Recognition of a pyridoxamine 5'-phosphate oxidase family protein by a minibinder

An arginine on a surface loop, with lysines close by and a cluster of aromatic rings beside them, marked the site studied here. The target was a pyridoxamine 5'-phosphate oxidase family protein from Eubacteriales, and its partner was a helical minibinder of 68 residues. None of these binders was made or assayed; all structures and outcomes were computed.

Target sequence: MIEIDYDNTKIEFIQYLNNQNNIVLSTCSNNKVTSRTMCFVSDGFVLYLLTGKRSNKCKQIEKNENVSLCVENMQIEGKAKIIGSPMEDKNIEVSKIFRNKHKGYFERFAHFKVATFIEVKCDYLKQWKIANDKDYFYCIDVGKERATKHT

Starting binder: MTVLEQIMELFGLKTEEEAEAKLEEAKQVFAEDQDLENLKKYSEEDFLFHYVELKIQKYGKSFKELLQ

The predicted pose of the binder on its target:
């Protein structure tokens, strides 16, 4: 394990997330884990997803904030929070970001009475890298602002 | 736009009977995925939103075009 430059690694991870449209969200409560693919946006290491507030995933998050996410070779651990309707004033900036990337999806569902954003604050991110003759992965610890390379 | 009208648009359905059958399917999928025995507290918005989330991957590019 080797410490690497945090700021450069953060920029690369954020750019990678910005280029993704969908992510798998895993939620857990009462020893039951469920997962599904969702549309998402990222703002730095904060992710936002749009769903129905009475869904099982939201019930699980209300009981257990700890979530896992996966997109291609990137794995994420973080804490989720139900932050309310896209139509609420407090969510106007999140709505702008989400609408910009998922215009049709947002316009169709954001006004549903059951609609809510899920906010995920990332704690740890890992991305596997493949070079011609080696495998390695980078890790980011967001709270410590630390990046590491693992072989 | 009503939930039935949205279903007709999203799934290319021509009649309200077809849309009602699709909504009933969405309702059953919601109940099965959530292990619920009583759906009285849930709305047609709950059923449609959940159904679309499950179908995003399956309908790919064409579904994306409808959502843009």

The binder's third helix lay across target Y105, F109 and F112 and paired acidic side chains with target R54 and K57. Each variant was built from the best binder so far, called the parent sequence, and compared with it.

Variant 1. Q34→S/E53→A shortened two polar side chains. Binder Q34 had touched target S55 and N56, while binder E53 had hydrogen-bonded to target T51 and formed a salt bridge with K57. With these edits, the predicted association deteriorated sharply. No reliable docking arrangement emerged. Lost polar contacts were a plausible cause, but the effects of the two edits could not be separated.

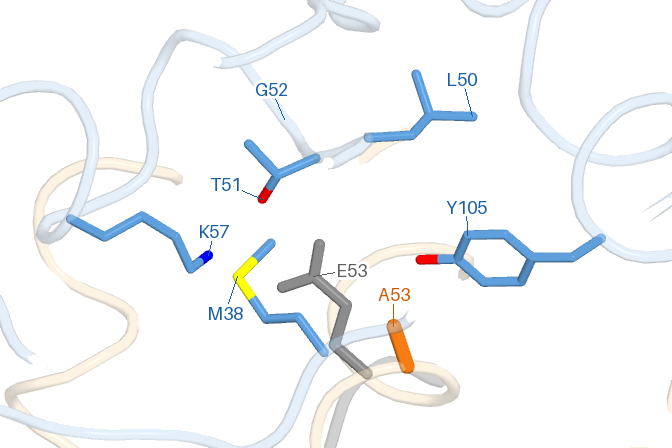
E53→A laid onto the parent's pose, with the old side chain gray, the new one orange, and target residues including T51 and K57 blue. Here and below, any dashes link polar atoms that lie close in one sampled model; a bond that most other predictions lack is treated as absent in the text.

Variant 2. S43→A/V52→W altered a loop serine that grazed target R54 and V114, and a third-helix valine that rested on target F109. The change was predicted to hurt binding severely. The binder could not be placed with confidence. Tryptophan may have been too bulky for the valine's space, although the serine edit could also have contributed.

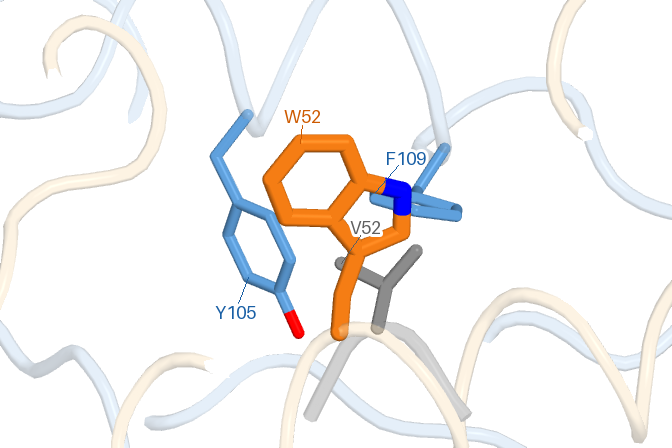
V52→W beside target Y105 and F109.

Variant 3. M1→Q/D46→V replaced the first residue, which only brushed target R108, and an aspartate that paired with target R54 and lay against V114. Compared with the parent sequence, it was predicted to reduce affinity greatly. The model gave no dependable complex. Removal of the salt bridge seemed the likelier cause, since valine cannot balance an arginine's charge.

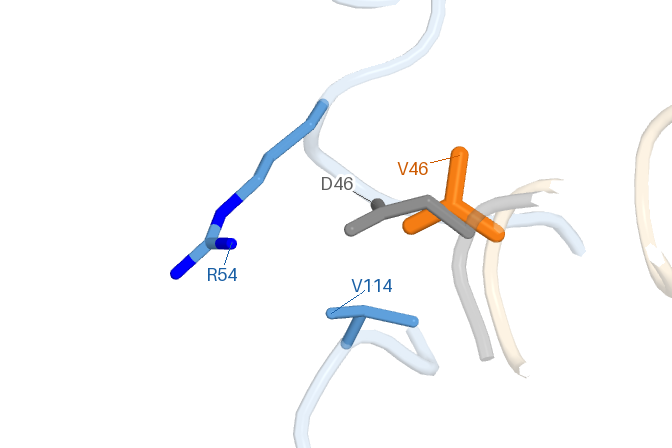
D46→V beside target R54 and V114.

Variant 4. M1→D/S43→K put charges at two positions in light contact with the target, the first at R108 and the second at R54 and V114. The computed effect on binding was a reduction. Binder D1 had no stable partner, K43 merely grazed target R54, and binder K41 lost its backbone hydrogen bond to that arginine. A new positive charge beside it may have unsettled the binder's loop.

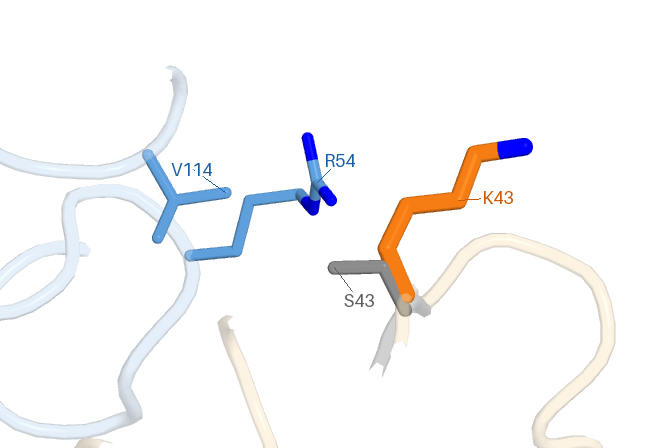
S43→K beside target R54 and V114.

Variant 5. E9→D/Q34→L shortened the acid paired with target R108 and replaced the glutamine hydrogen-bonded to the backbone of target N56. Predicted affinity showed no real departure from the parent sequence, which was retained. Binder D9 kept the salt bridge, L34 only skimmed target R54 and K59, and binder L48 and Q57 gained contacts with target F112 and T37. The glutamine's bond was apparently dispensable, or else compensated.

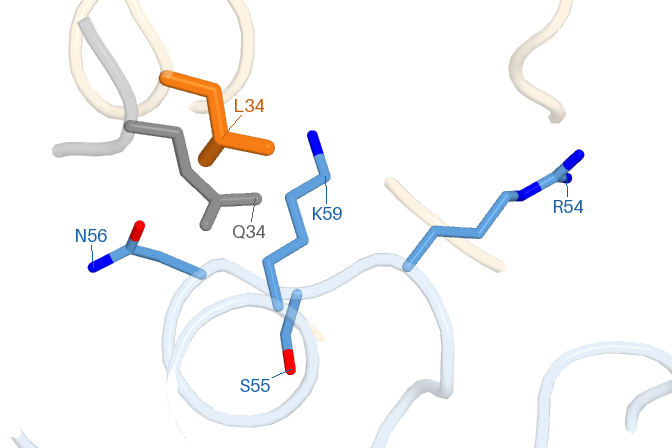
Q34→L beside target R54, S55, N56 and K59.

Variant 6. Q34→E exchanged the amide that touched target S55 and N56 for a carboxylate. In the modelled complex, this was an affinity-reducing change. Binder E34 made no lasting target contact. Glutamate cannot donate the amide's hydrogen bond, but neither could the leucine of variant 5, so the charge and its preference for water may have been the added cost.

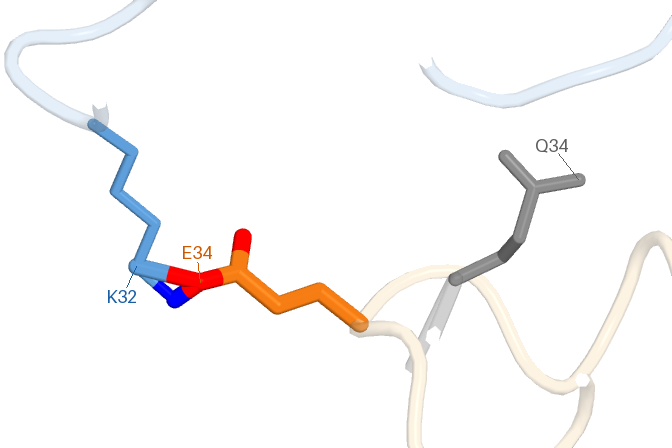
Q34→E with target K32, the old binder laid onto the new pose.

Variant 7. E53→L put a hydrocarbon in place of the acid that engaged target T51 and K57. With this edit, the modelled association weakened drastically. No trustworthy binding geometry remained. This single substitution, consistent with variant 1, suggested that the position needed a group able to accept a hydrogen bond and pair with lysine.

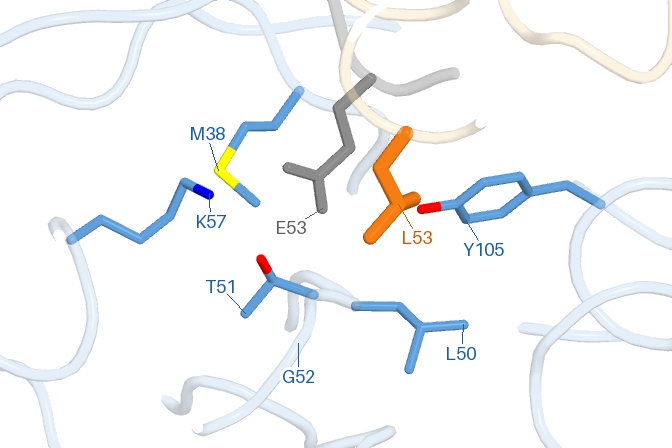
E53→L among target M38, L50, T51, K57 and Y105.

Variant 8. L66→Y changed a fourth-helix residue that had no persistent contact with the target. The change was predicted to be about neutral for binding and was not kept. The tyrosine also found no partner, which probably explained the indifference, although binder E53 lost its close fit against target T51.

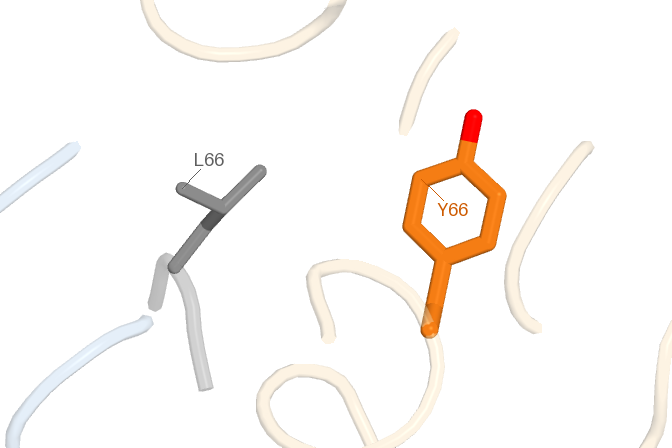
L66→Y, the old binder laid onto the new pose, with no target residue near enough to draw.

Variant 9. F49→M/K64→E replaced a ring nestled among target L50, T51, G52, Y105, F109, F112 and A115, and a lysine without a regular target partner. Relative to the parent sequence, the pair was predicted to enhance affinity, and both edits were carried forward. Binder M49 occupied the same pocket but no longer touched target G52 or Y105, while binder V52 reached Y105. Binder E64 lay against target G104 and hydrogen-bonded to its backbone. Either a more flexible pocket filler or the new backbone bond could have supplied the gain.

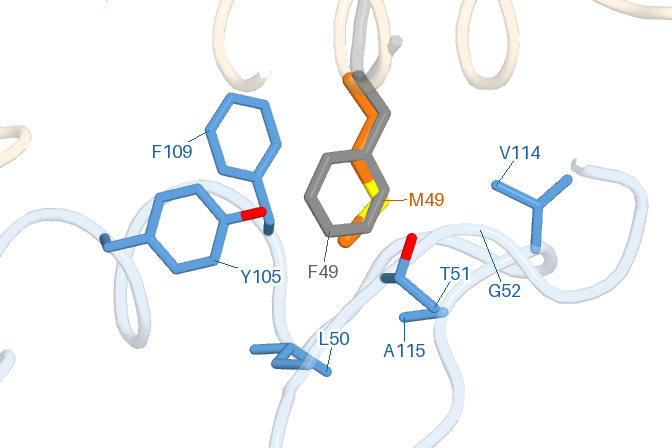
F49→M among target L50, T51, Y105, F109 and A115.

Variant 10. Y42→V/G60→S removed a tyrosine that leaned on target R54 and hydrogen-bonded to K59, and enlarged a glycine that grazed target N22. The predicted effect on binding was a large reduction. Binder V42 lost hold of the target, S60 still just reached N22, and new bonds from binder D35 to target N56 and K57 did not compensate. Loss of the tyrosine's ring and hydroxyl seemed the more probable cause.

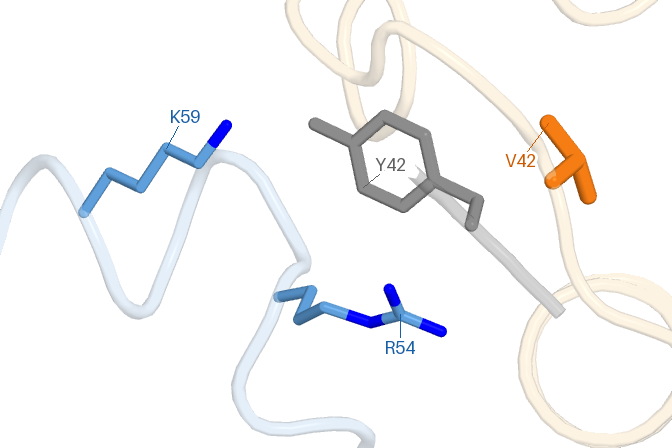
Y42→V beside target R54 and K59.

Variant 11. E45→H replaced a glutamate that lay against target F112 and V114 and hydrogen-bonded to the backbone of K113. Computed affinity showed a steep decline from the parent sequence. No convincing complex was obtained. A rigid, mostly neutral ring probably could not reproduce the way a flexible carboxylate meets a backbone amide.

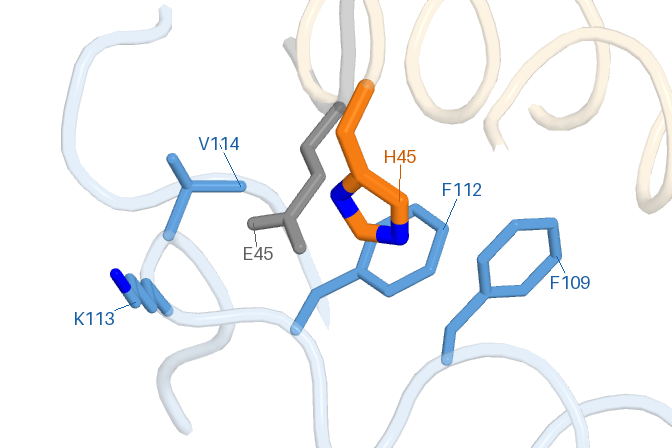
E45→H laid onto the parent's pose, beside target F109, F112, K113 and V114.

Variant 12. K41→E/S62→T reversed a positive charge near target K59 and added a methyl group to a serine that brushed target N22. This variant was modelled as affinity-enhancing and became the parent sequence. Binder E41 kept its backbone bond to target R54, T62 settled against target N21, and the backbone of binder K61 bonded to target N22. Relief of repulsion between lysines, a better seated loop, or both may have been responsible.

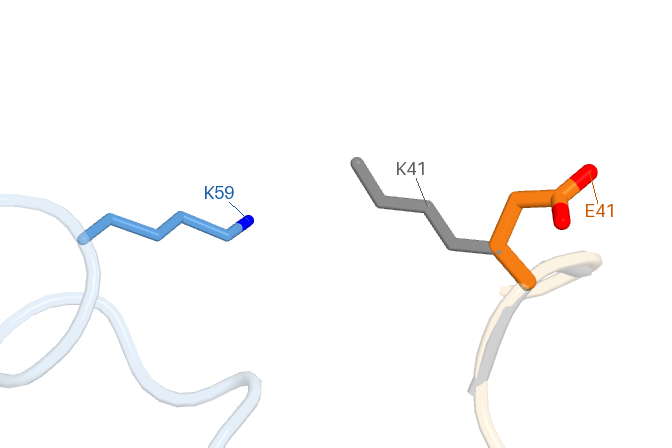
K41→E beside target K59.

Variant 13. A26→M enlarged a second-helix residue with no regular target contact. With this edit, the predicted association improved, and the methionine was kept. It made no stable target contact either, although binder E64 gained a hydrogen bond to the backbone of target Y105. The contacts did not directly explain the gain; an effect on the binder's own packing was possible.

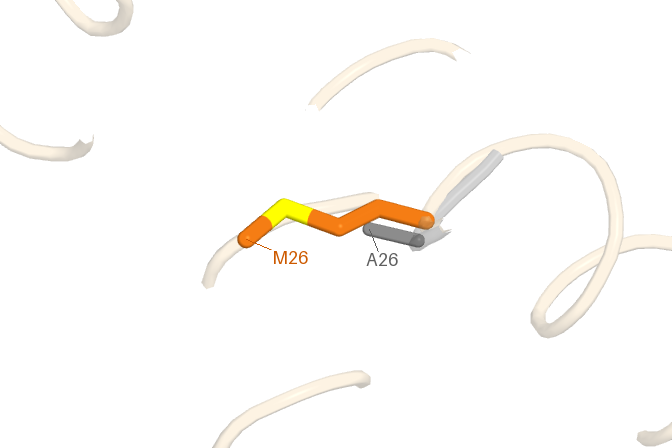
A26→M, with no target residue near enough to draw.

Variant 14. M49→R introduced a charge where methionine touched target L50, T51, F109, F112 and A115. The change was expected to hurt binding badly. The binder no longer had a well-defined position. Since this pocket had accommodated phenylalanine and methionine, the likely obstacle was the cost of stripping water from a charged group in largely nonpolar surroundings.

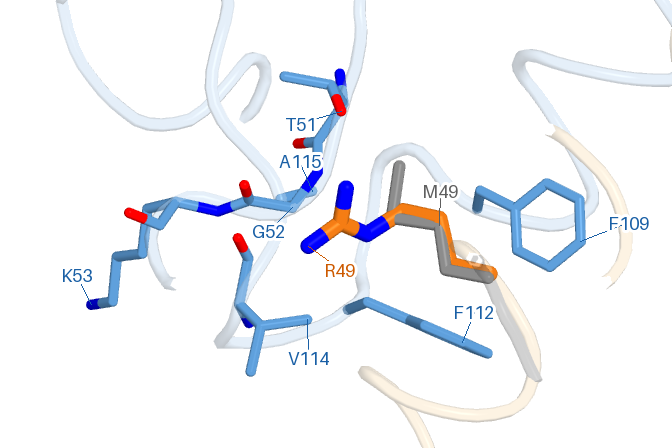
M49→R laid onto the parent's pose, among target T51, F109, F112 and A115.

Variant 15. E9→K/L10→D changed two first-helix residues that held target R108, one by a salt bridge and one by nonpolar contact. Against the parent sequence, it was predicted to reduce affinity greatly. Neither new side chain engaged the target, and binder Q6 and Q34 lost their contacts with target F112 and N56. Charge reversal and loss of the leucine's surface may each have loosened the helix.

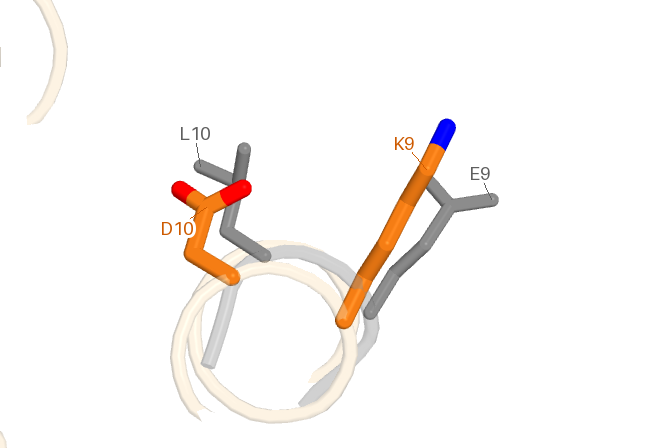
E9→K/L10→D, the old binder laid onto the new pose, with no target residue near enough to draw.

Variant 16. L48→P/F63→Y altered a third-helix leucine resting on target F109 and F112, and a phenylalanine resting on target G104, Y105 and R108. The modelled effect on binding was a severe reduction. Binder Y63 kept its neighbours and added a hydrogen bond to target R108, whereas P48 retained only target F112, and distant contacts shifted. Distortion of the helix by proline was the likelier cause, though no variant isolated it.

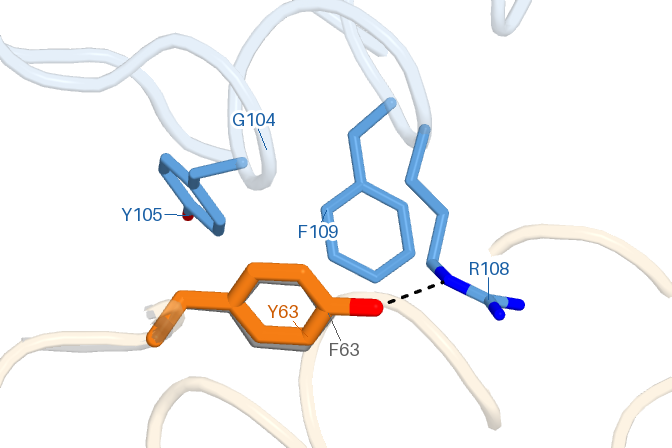
F63→Y beside target G104, Y105, R108 and F109.

Variant 17. Q6→L placed a nonpolar side chain where glutamine touched target F112. Expected affinity stayed about level with the parent sequence, and the edit was not adopted. Binder L6 spread across target R108, F109 and F112, but binder L10, M49 and I56 lost contact with target R108, F109 and Y105, respectively. Packing seemed to have been redistributed with little net benefit.

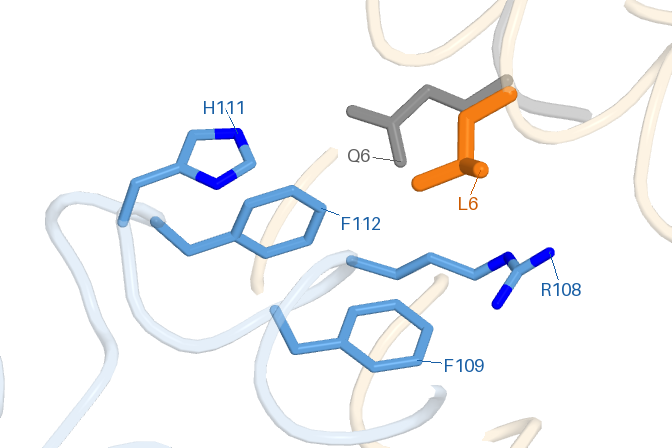
Q6→L beside target R108, F109, H111 and F112.

Variant 18. D46→R reversed the charge of the residue that paired with target R54 and touched V114. In the predicted complex, this was a strongly affinity-reducing change. Binder R46 bonded to the backbone of target R54, but the salt bridge was gone, as were the bonds from binder Q34 to target N56. Together with variant 3, this pointed to a need for negative charge here.

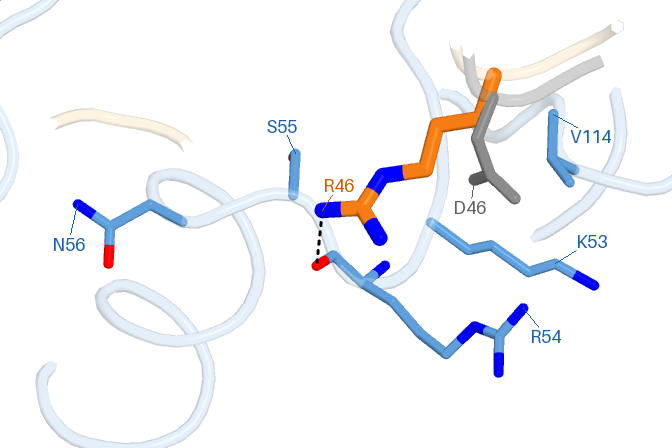
D46→R beside target K53, R54, S55, N56 and V114.

The best design overall was variant 13, which carried A26→M/K41→E/F49→M/S62→T/K64→E and was predicted to bind far better than the starting binder, through a confidently modelled interface.

Final binder: MTVLEQIMELFGLKTEEEAEAKLEEMKQVFAEDQDLENLKEYSEEDFLMHYVELKIQKYGKTFEELLQ

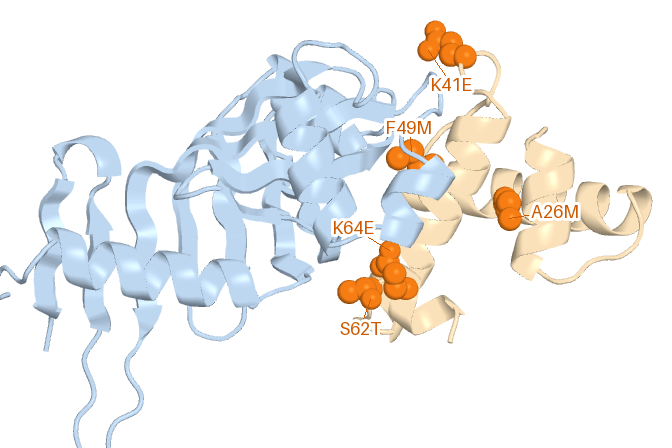
The whole final complex, with the target pale blue, the binder pale orange and the side chains that differ from the start as orange spheres.

The predictions favored a nonpolar centre bordered by acids. On the binder's third helix, M49 filled the pocket formed by target L50, T51, F109, F112 and A115, while binder L48, V52 and I56 covered the adjoining aromatic rings. Around them, the predictions favored carboxylates at binder positions 45, 46 and 53, facing the target's K113 backbone, R54 and K57, respectively. Binder Y42 lay against target R54, and an acid of either length at binder position 9, together with L10, held target R108. Glutamates at binder positions 41 and 64 and threonine at 62 accompanied predicted gains, although they, like M49, arrived in paired edits. Binder M26 helped on its own without a steady target contact.

The predictions disfavored replacing the acids at binder positions 45, 46 and 53, burying a positive charge at 49, or putting glutamate at 34. On the less certain evidence of paired edits, they also argued against lysine at 9 or 43, aspartate at 10, loss of the tyrosine at 42, proline at 48 and a very bulky ring at 52.